# Minibinder variants against a bacterial putative pre-16S rRNA nuclease

Target, the putative pre-16S rRNA nuclease: MNPTEHPDTSLRGVRLAVDWGKARIGVAASDRDAILAFPVETVRTADSPIRRLAEIVAEYEPVEVIMGLPVALDGTEQVAAHDVRDAGRELAQAISPIPLRWVDERMTTRTAARALHQAGRNARQQRGVIDQAAAVAILEHVLEQVRAARSETMTGGADS

Starting minibinder: PINRAPATPDELRELTRRLAAVMLGGTREEVAEARRFAERVLNADVDDPGERRIRRMYLREVRKLFDQLERALQ

A model of the two together, with the target as the first chain:
Amino acid sequence: MNPTEHPDTSLRGVRLAVDWGKARIGVAASDRDAILAFPVETVRTADSPIRRLAEIVAEYEPVEVIMGLPVALDGTEQVAAHDVRDAGRELAQAISPIPLRWVDERMTTRTAARALHQAGRNARQQRGVIDQAAAVAILEHVLEQVRAARSETMTGGADS
Amino acid sequence: PINRAPATPDELRELTRRLAAVMLGGTREEVAEARRFAERVLNADVDDPGERRIRRMYLREVRKLFDQLERALQ
Repeated sequence: MNPTEHPDTSLRGVRLAVDWGKARIGVAASDRDAILAFPVETVRTADSPIRRLAEIVAEYEPVEVIMGLPVALDGTEQVAAHDVRDAGRELAQAISPIPLRWVDERMTTRTAARALHQAGRNARQQRGVIDQAAAVAILEHVLEQVRAARSETMTGGADS
Repeated sequence: PINRAPATPDELRELTRRLAAVMLGGTREEVAEARRFAERVLNADVDDPGERRIRRMYLREVRKLFDQLERALQ
């Protein structure tokens, strides 16, 4: 199964978010009702990352996996983005039939989380968890879309 | 009588906010308070077996996170 754009806001169930970095991968998960986003794990890219991510997916049984896609400020896809797309295709094959969805990282609060980390004086506290915090930010963005879509459906259905 | 009502959606959203805040930097007191809140919310009764299983997984991972954060503040 090939990764596709945009999360499917109509699905009910657990979602996982993956923030694929050069050395480390942040993982976050949601509840089944799209209300809670919580940190799960930091995975090292050097340690069989696709196998480990597939194990996490098998444990959580998500309805979809969300993966952040880095885009350069000028809109061009950098070499690092090619690596992320390749990793996403490999992950999507390993977790099939669970779909993998791209999210443009510029649409999330991930940049704000990274900026606060650099400004913070708690580098030791944050070093092991900042990638998970970035994954939580990606996931919370998606959960907000799911909740908004759910509210529009309820409001539309209740007008009569 | 002791009330074990399920966690509300507002409490779950608040837990998300607190987790994000302590991961980005928190005092020892803020981390301790967030841990107590997470334990209370994630241990609340849940009728749906699928959601109950997921809440237990959440609690396991949150305990690992707080252990890591508290060690870093030592």

All structures and effects on binding described here were computational predictions, not measurements.

## Contacts near the target's Tyr60 and Leu36

Step 1 changed the binder's methionine 57 to tyrosine in helix 3, where the methionine lay against the target's Glu59 and Tyr60. Relative to the starting design, the replacement made the predicted interaction far weaker. The variant could not be placed reliably on the target. A rigid aromatic ring may have fitted poorly in a space that accommodated flexible methionine, and the starting design remained the current lead.

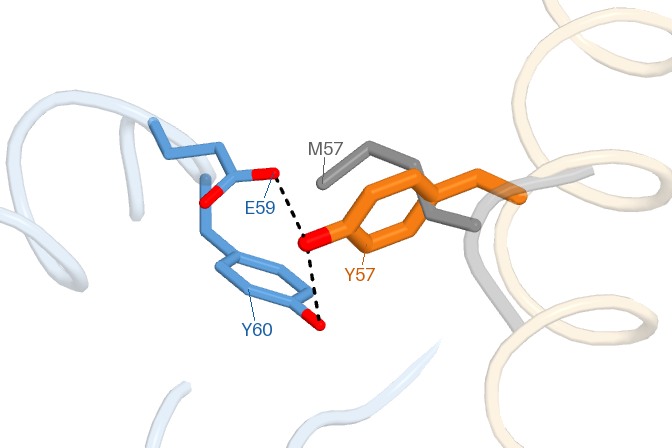
Binder methionine 57 to tyrosine near the target's Glu59 and Tyr60, with the old side chain in gray, the new one in orange and target residues in blue. The close-ups each come from a single predicted structure, whose polar contacts are dashed; a bond that most other predictions lack is treated as absent in the text.

Step 2 changed the binder's leucine 15 to glutamate in helix 1, where the leucine rested on the target's Leu36. With glutamate in place, predicted binding was stronger than for the starting design, and this variant became the current lead. Glu15 still touched target Leu36. Elsewhere, binder Arg13 and Ile54 gained contacts with target Arg147 and Asp31, respectively, and binder Glu51 came near the similarly charged target Asp33. Binder Pro9 left target Ile35, while binder Tyr58 lost its packing and hydrogen bond with target Ser30. Glutamate's methylene groups may have preserved the packing while its charged tip faced water, but these mixed changes did not clearly explain the gain.

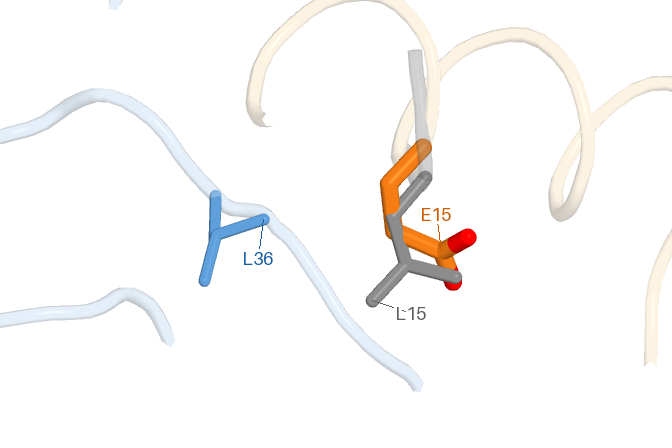
Binder leucine 15 to glutamate beside the target's Leu36.

## Helix 3 along the target's Phe38, Pro39 and Gln125 to Val129

Step 3 changed the binder's leucine 69 to methionine. The leucine only grazed the target's Gln126 and Val129. The variant's modelled grip on the target was looser than before, so leucine stayed. Met69 settled against target Val129 and binder Glu61 against target Val40, but binder Leu19 lost target Phe38. Closer packing along helix 3 may have come at the expense of a more useful contact on helix 1.

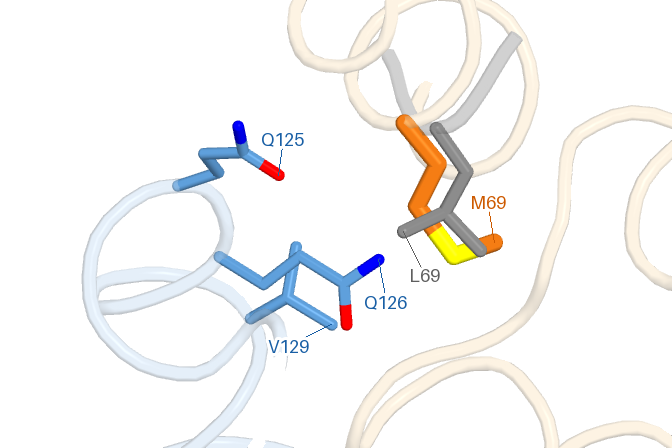
Binder leucine 69 to methionine, with the target's Gln125, Gln126 and Val129.

Step 4 changed the binder's glutamate 61 to lysine, at a position in light contact with the target's Pro39, Val40 and Tyr60. Relative to the current lead, the replacement made the computed interaction much weaker, and it was dropped. No dependable arrangement of the complex emerged. Reversing the charge may have upset the electrostatics of an arginine-rich helix, though the faint original contacts did not account for so large a loss.

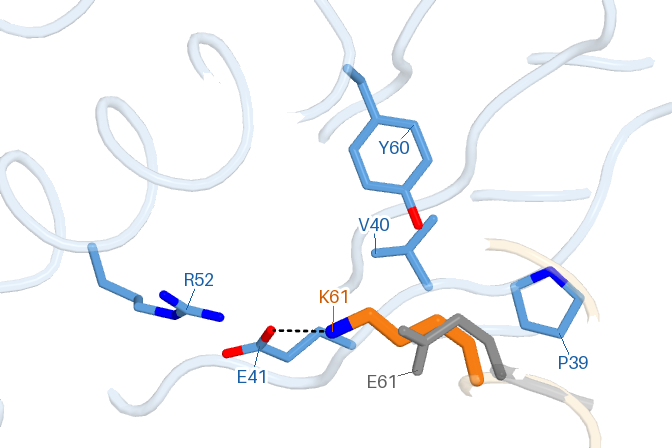
Binder glutamate 61 to lysine, with the target's Pro39, Val40, Glu41, Arg52 and Tyr60.

Step 5 changed the binder's alanine 72 to isoleucine near the end of helix 3, where the alanine sat against the target's Gln125. With isoleucine in place, binding was predicted to be far weaker than for the current lead. The binder's position became uncertain, perhaps because a branched side chain needed more room than the methyl group had. Alanine was retained.

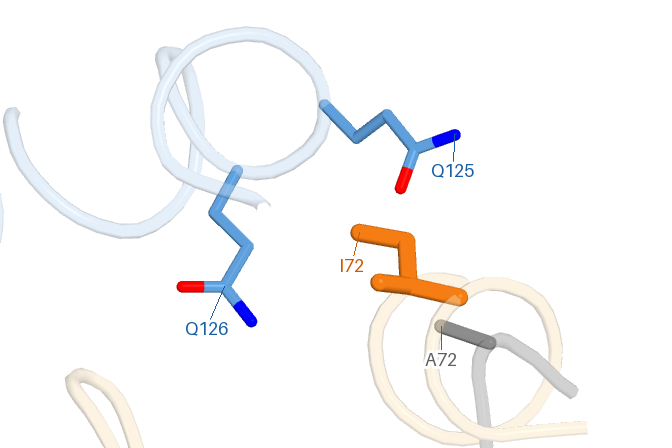
Binder alanine 72 to isoleucine near the target's Gln125 and Gln126.

Step 6 changed the binder's leucine 73 to glutamine. This leucine also leaned on the target's Gln125. The variant's predicted grip was much looser than before, and it was set aside. Its placement was too doubtful for new contacts to be read. The polar amide may have been a poor substitute for leucine's nonpolar surface at the helix end.

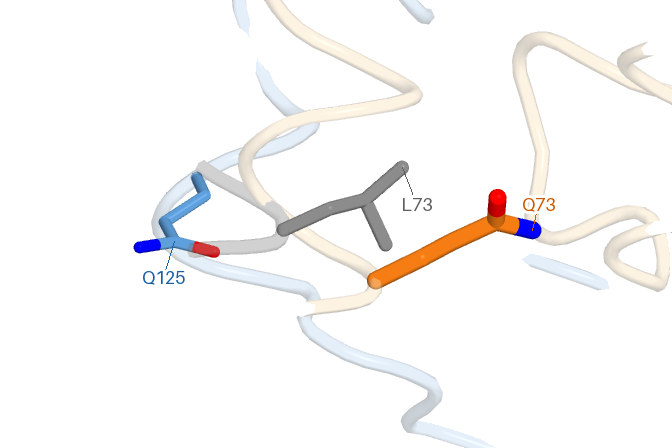
Binder leucine 73 to glutamine beside the target's Gln125.

Step 7 changed the binder's glutamine 68 to isoleucine, where the glutamine just brushed the target's Val129. Relative to the current lead, the replacement made the modelled interaction far weaker, so glutamine stayed. No well-defined complex was obtained. The marginal original contact offered little explanation, although branching close to the backbone can be awkward within a helix.

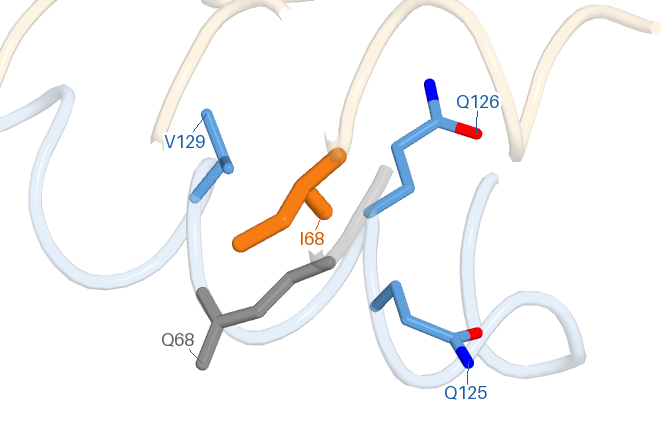
Binder glutamine 68 to isoleucine, with the target's Gln125, Gln126 and Val129.

Step 8 changed the binder's alanine 72 to tyrosine, again at the contact with the target's Gln125. With tyrosine in place, expected binding was much weaker than for the current lead, and the replacement was discarded. This variant also lacked a trustworthy position on the target. Similar results for an aliphatic and an aromatic side chain suggested that size was the shared problem.

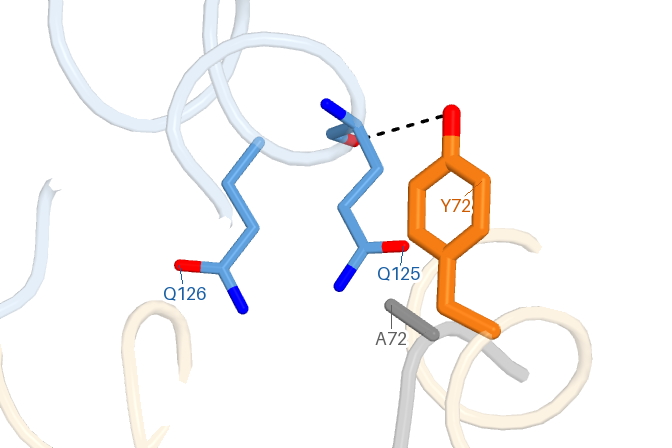
Binder alanine 72 to tyrosine near the target's Gln125 and Gln126.

Step 9 changed the binder's valine 62 to glutamate. The valine made only glancing contact with the target's Pro39. The variant's computed grip was far looser than before, so valine was kept. How the chains met was left unresolved. A carboxylate may have been costly near the nonpolar target residues Phe38 and Pro39, or may have disturbed the binder's own packing.

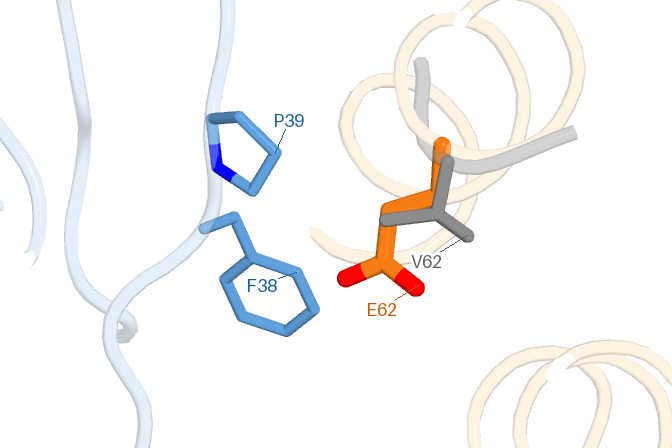
Binder valine 62 to glutamate, with the target's Phe38 and Pro39.

Step 10 changed the binder's tyrosine 58 to alanine. In the current lead, the ring lay across the target's Leu36 and Phe38. Relative to that lead, the replacement made the predicted interaction stronger, and it was carried forward with Glu15. Ala58 still touched target Phe38, and the binder shifted on the target. The backbone of binder Leu19 gained a hydrogen bond to target Glu140, and binder Ala20 met target Val136 and Ala137. In exchange, binder Leu12 and Glu15 left target Leu36, and binder Thr16 lost its hydrogen bond to the backbone of target Ala37. Removing the ring probably allowed a better overall seating, with helix 1 closer to the target helix bearing Glu140.

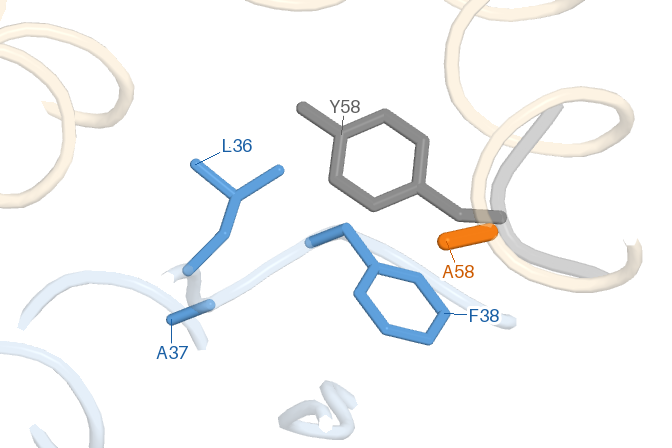
Binder tyrosine 58 to alanine, with the target's Leu36, Ala37 and Phe38.

## Along the target's Val129 to Glu144

Step 11 changed the binder's arginine 17 to glutamate in helix 1. The arginine was just within reach of the target's Glu140 and Glu144. With glutamate in place, modelled binding was far weaker than for the current lead, so arginine stayed. Glu17 pressed against target Glu140, bringing its negative charge close to both target glutamates. Binder Leu65 gained target Val129, but the contacts that binder Leu19 and Ala20 had acquired with target Glu140, Val136 and Ala137 disappeared. Repulsion from this acidic patch was the likely cause.

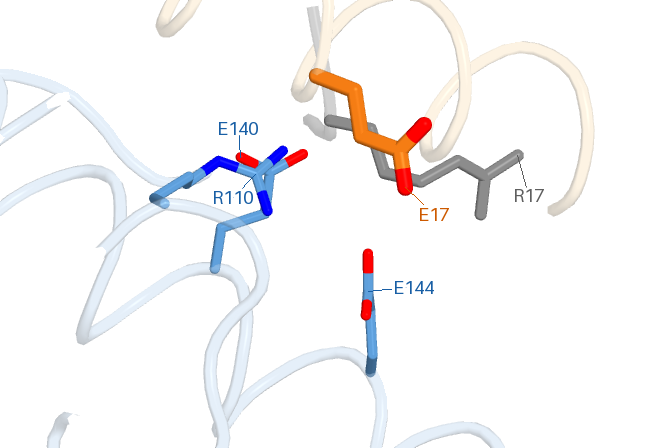
Binder arginine 17 to glutamate, with the target's Arg110, Glu140 and Glu144.

Step 12 changed the binder's leucine 65 to tyrosine in helix 3, where the leucine rested on the target's Pro39. The variant's predicted grip was about as tight as before, and the current lead was unchanged. Tyr65 kept that contact, reached target Val129 and formed a hydrogen bond to its backbone. On helix 1, binder Thr16 gained a hydrogen bond to target Glu140, while binder Leu19 lost its own and met target Leu36. Binder Ala20 traded packing against target Val136 and Ala137 for Glu140. The gains and losses seemed to cancel.

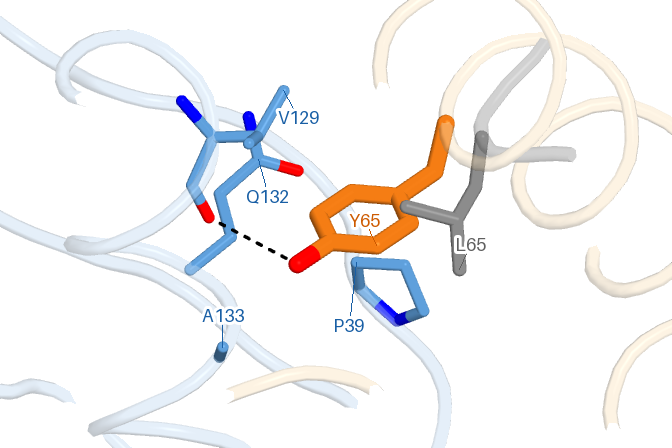
Binder leucine 65 to tyrosine, with the target's Pro39, Val129, Gln132 and Ala133.

Step 13 changed the binder's threonine 16 to isoleucine. In the current lead, this helix 1 threonine made a hydrogen bond to the backbone of target Ile35 and touched target Glu140. Relative to that lead, the replacement made the computed interaction much weaker, and it was not kept. Ile16 lay against target Leu36 with no hydrogen bond. Binder Leu19 and Ala20 both lost their backbone hydrogen bonds to target Glu140, although helix 3 gained contacts with target Gln126 and Val129. Isoleucine branches like threonine but is larger and has no hydroxyl, so the loss of a polar anchor was a plausible reason.

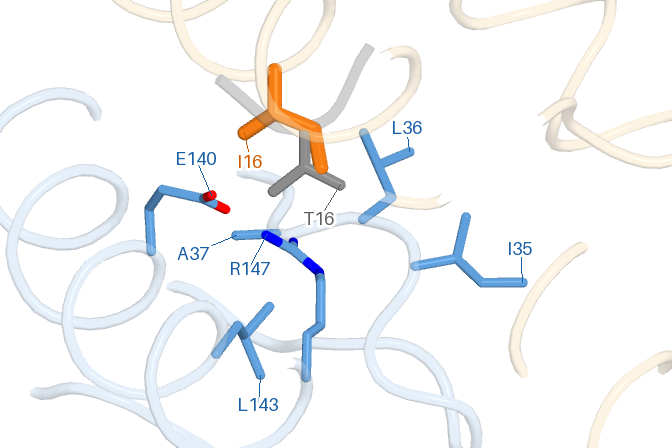
Binder threonine 16 to isoleucine among target residues including Ile35, Leu36, Ala37 and Glu140.

Step 14 changed the binder's alanine 20 to lysine. The alanine, on helix 1, touched the target's Val136 and Ala137, and its backbone made a hydrogen bond to target Glu140. With lysine in place, predicted binding was stronger than for the current lead, so Lys20 joined Glu15 and Ala58 in the new lead. The lysine lay along target Val136 and Glu140 and formed a salt bridge with the latter. Binder Pro9 regained target Ile35, and binder Leu12 and Glu15 regained target Leu36. Binder Leu19 lost its hydrogen bond to target Glu140, and binder Leu24 and Leu42 left target Ala133 and Leu36, respectively. Lysine probably suited the site because its hydrocarbon stem could cover a nonpolar surface while its amine reached the neighboring acid.

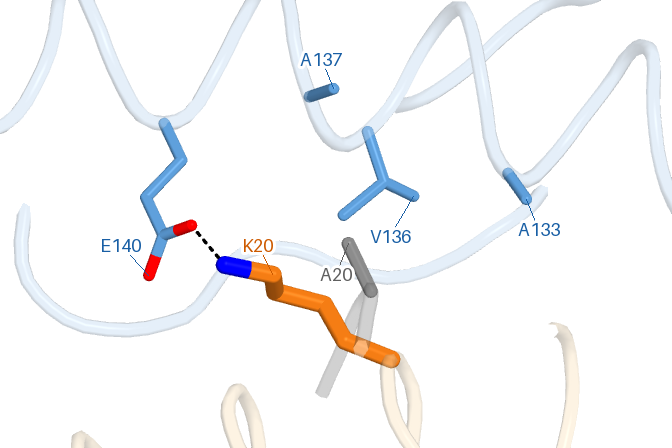
Binder alanine 20 to lysine, with the target's Ala133, Val136, Ala137 and Glu140.

## Helix 1 against the target's Ile35 to Pro39

Step 15 changed the binder's threonine 16 to methionine. The threonine now sat against the target's Ala37 and made a hydrogen bond to its backbone. The variant's expected grip was looser than before, and threonine was retained. Met16 spread over target Leu36, Ala37 and Glu140 without that bond. Binder Glu51 gained packing against target Asp31, while binder Glu15 lost target Leu36. As with isoleucine, extra nonpolar surface apparently could not make up for the hydroxyl, though methionine's flexibility may have softened the penalty.

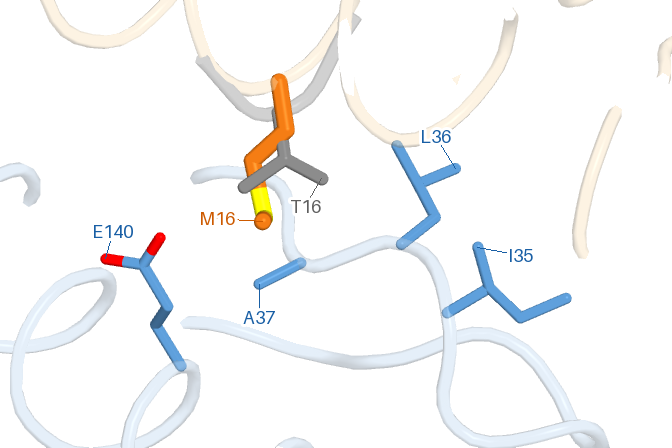
Binder threonine 16 to methionine, with the target's Ile35, Leu36, Ala37 and Glu140.

Step 16 changed the binder's arginine 13 to glutamate. The arginine touched the target's Ile35 and lay near another positive charge, target Arg147. Relative to the current lead, the replacement made the predicted interaction far weaker, so arginine stayed. The variant had no reliable docking position. Charge pairing with target Arg147 would have favored glutamate, so it did not explain the result. Arginine's long side chain may have mattered for packing, or another acid on helix 1 may have been unfavorable near the target's acidic patch.

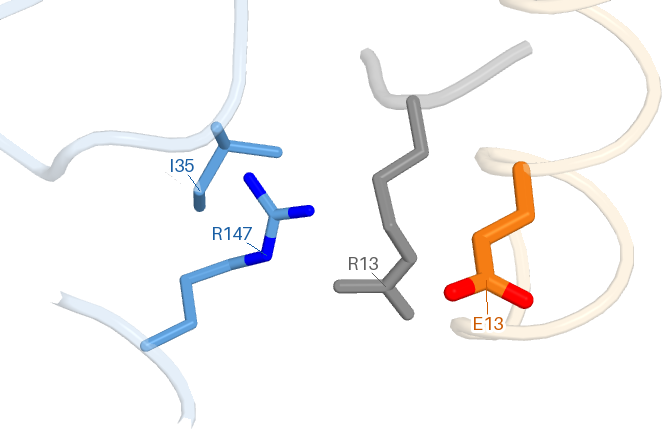
Binder arginine 13 to glutamate, with the variant overlaid on the earlier design's pose near the target's Ile35 and Arg147.

Step 17 changed the binder's leucine 19 to methionine, where the leucine lay against the target's Phe38. With methionine in place, computed binding was about the same as for the current lead, which was kept. Met19 touched target Pro39 instead. Binder Thr16, Leu42 and Leu65 gained target Glu140, Leu36 and Pro39, respectively, while binder Met23 lost target Val136. A similarly sized nonpolar side chain appeared to redistribute the packing with little net effect.

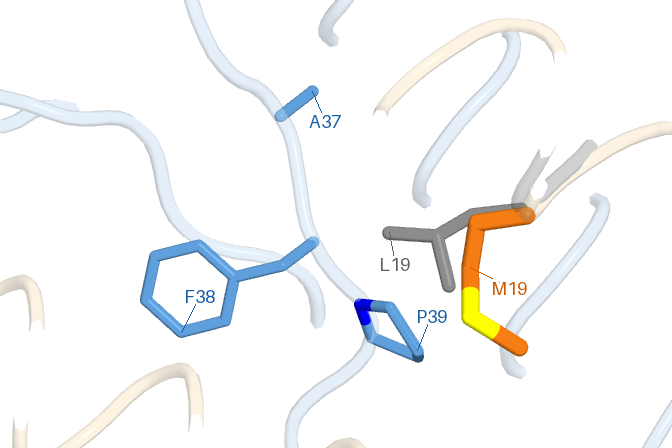
Binder leucine 19 to methionine, with the target's Ala37, Phe38 and Pro39.

Step 18 changed the binder's leucine 19 to glutamate, at the same contact with the target's Phe38. The variant's modelled grip was much looser than before, and it was dropped. The complex was too uncertain to describe. Glutamate had served at binder position 15, but here its charge was probably more shielded from water and had no partner to compensate.

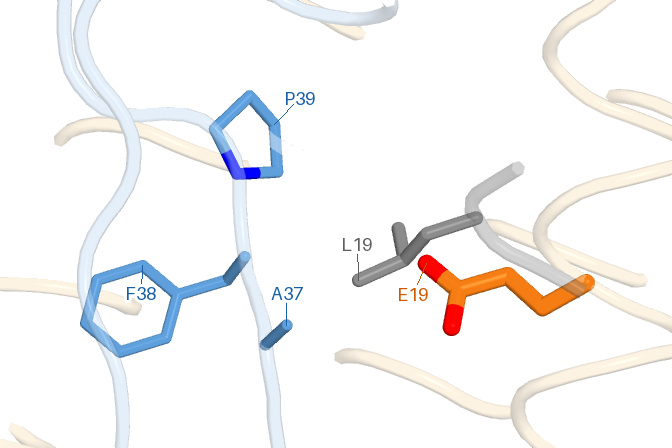
Binder leucine 19 to glutamate, with the variant overlaid on the earlier design's pose near the target's Ala37, Phe38 and Pro39.

Step 19 changed the binder's leucine 19 to phenylalanine, again where the leucine met the target's Phe38. Relative to the current lead, the replacement made the predicted interaction neither clearly stronger nor weaker, so leucine stayed. Phe19 covered both Phe38 and Pro39 of the target. Binder Asp48 gained a salt bridge with target Arg12, and binder Val62 and Ala72 met target Pro39 and Gln125, respectively. Binder Glu15 lost target Leu36, and binder Met23 lost target Val136. Together, the replacements at this position suggested that nonpolar character mattered more than exact shape.

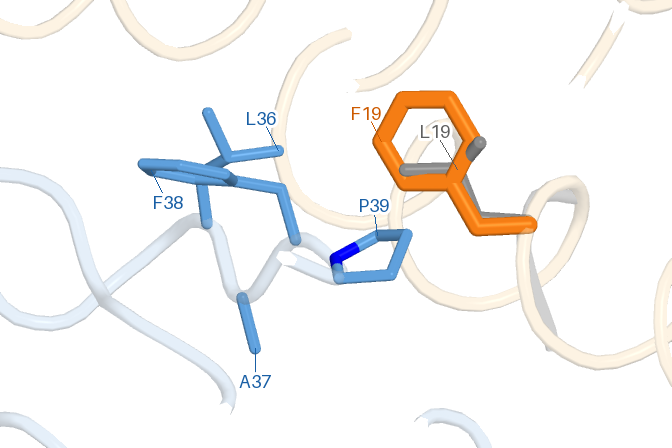
Binder leucine 19 to phenylalanine, with the target's Leu36, Ala37, Phe38 and Pro39.

## The whole interface

The best design overall was the lead from step 14, which combined leucine 15 to glutamate, tyrosine 58 to alanine and alanine 20 to lysine. Its predicted binding was far stronger than that of the starting design, and its interface was modelled with confidence.

Best minibinder: PINRAPATPDELREETRRLKAVMLGGTREEVAEARRFAERVLNADVDDPGERRIRRMALREVRKLFDQLERALQ

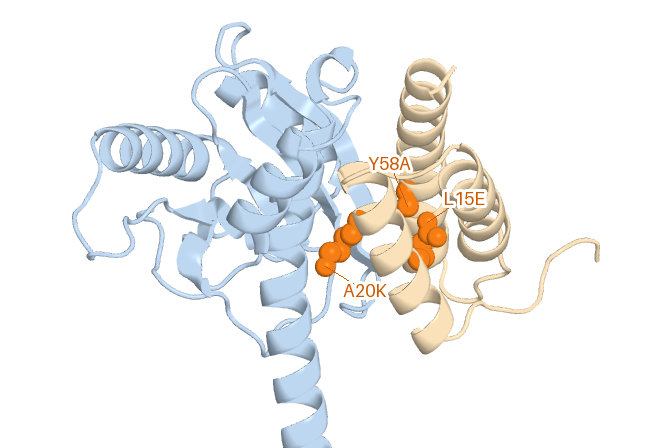
The whole final complex, with the target in pale blue, the binder in pale orange and the side chains that differ from the start as orange spheres.

On helix 1, the predictions favored nonpolar coverage of the target's Ile35 to Pro39, supplied by binder Pro9, Leu12, Leu19 and Met23. That methionine also reached the target helix from Val129 to Val136. Binder position 19 accepted leucine, methionine or phenylalanine, whereas position 15 did better with glutamate than leucine. Binder position 16 favored threonine, probably for its hydrogen bond to the target backbone. Long, positively charged side chains were preferred at binder positions 13, 17 and 20, with Lys20 pairing with target Glu140.

On helix 3, the predictions favored a small residue at binder position 58 against target Phe38, flexible Met57 against target Glu59 and Tyr60, and either leucine or tyrosine at position 65. Binder Ile54 added packing against target Val14 and Phe38, and salt bridges joined binder Arg60 to target Glu59 and the binder's loop residue Asp48 to target Arg32, though none of these three was varied.

The predictions disfavored glutamate at binder positions 13, 17, 19 and 62, lysine at 61, larger nonpolar residues at 16 and added bulk at 57 or 72. They also favored keeping binder Gln68, Leu69 and Leu73 over the replacements tried, so a light contact with the target did not mean that a position was free to change.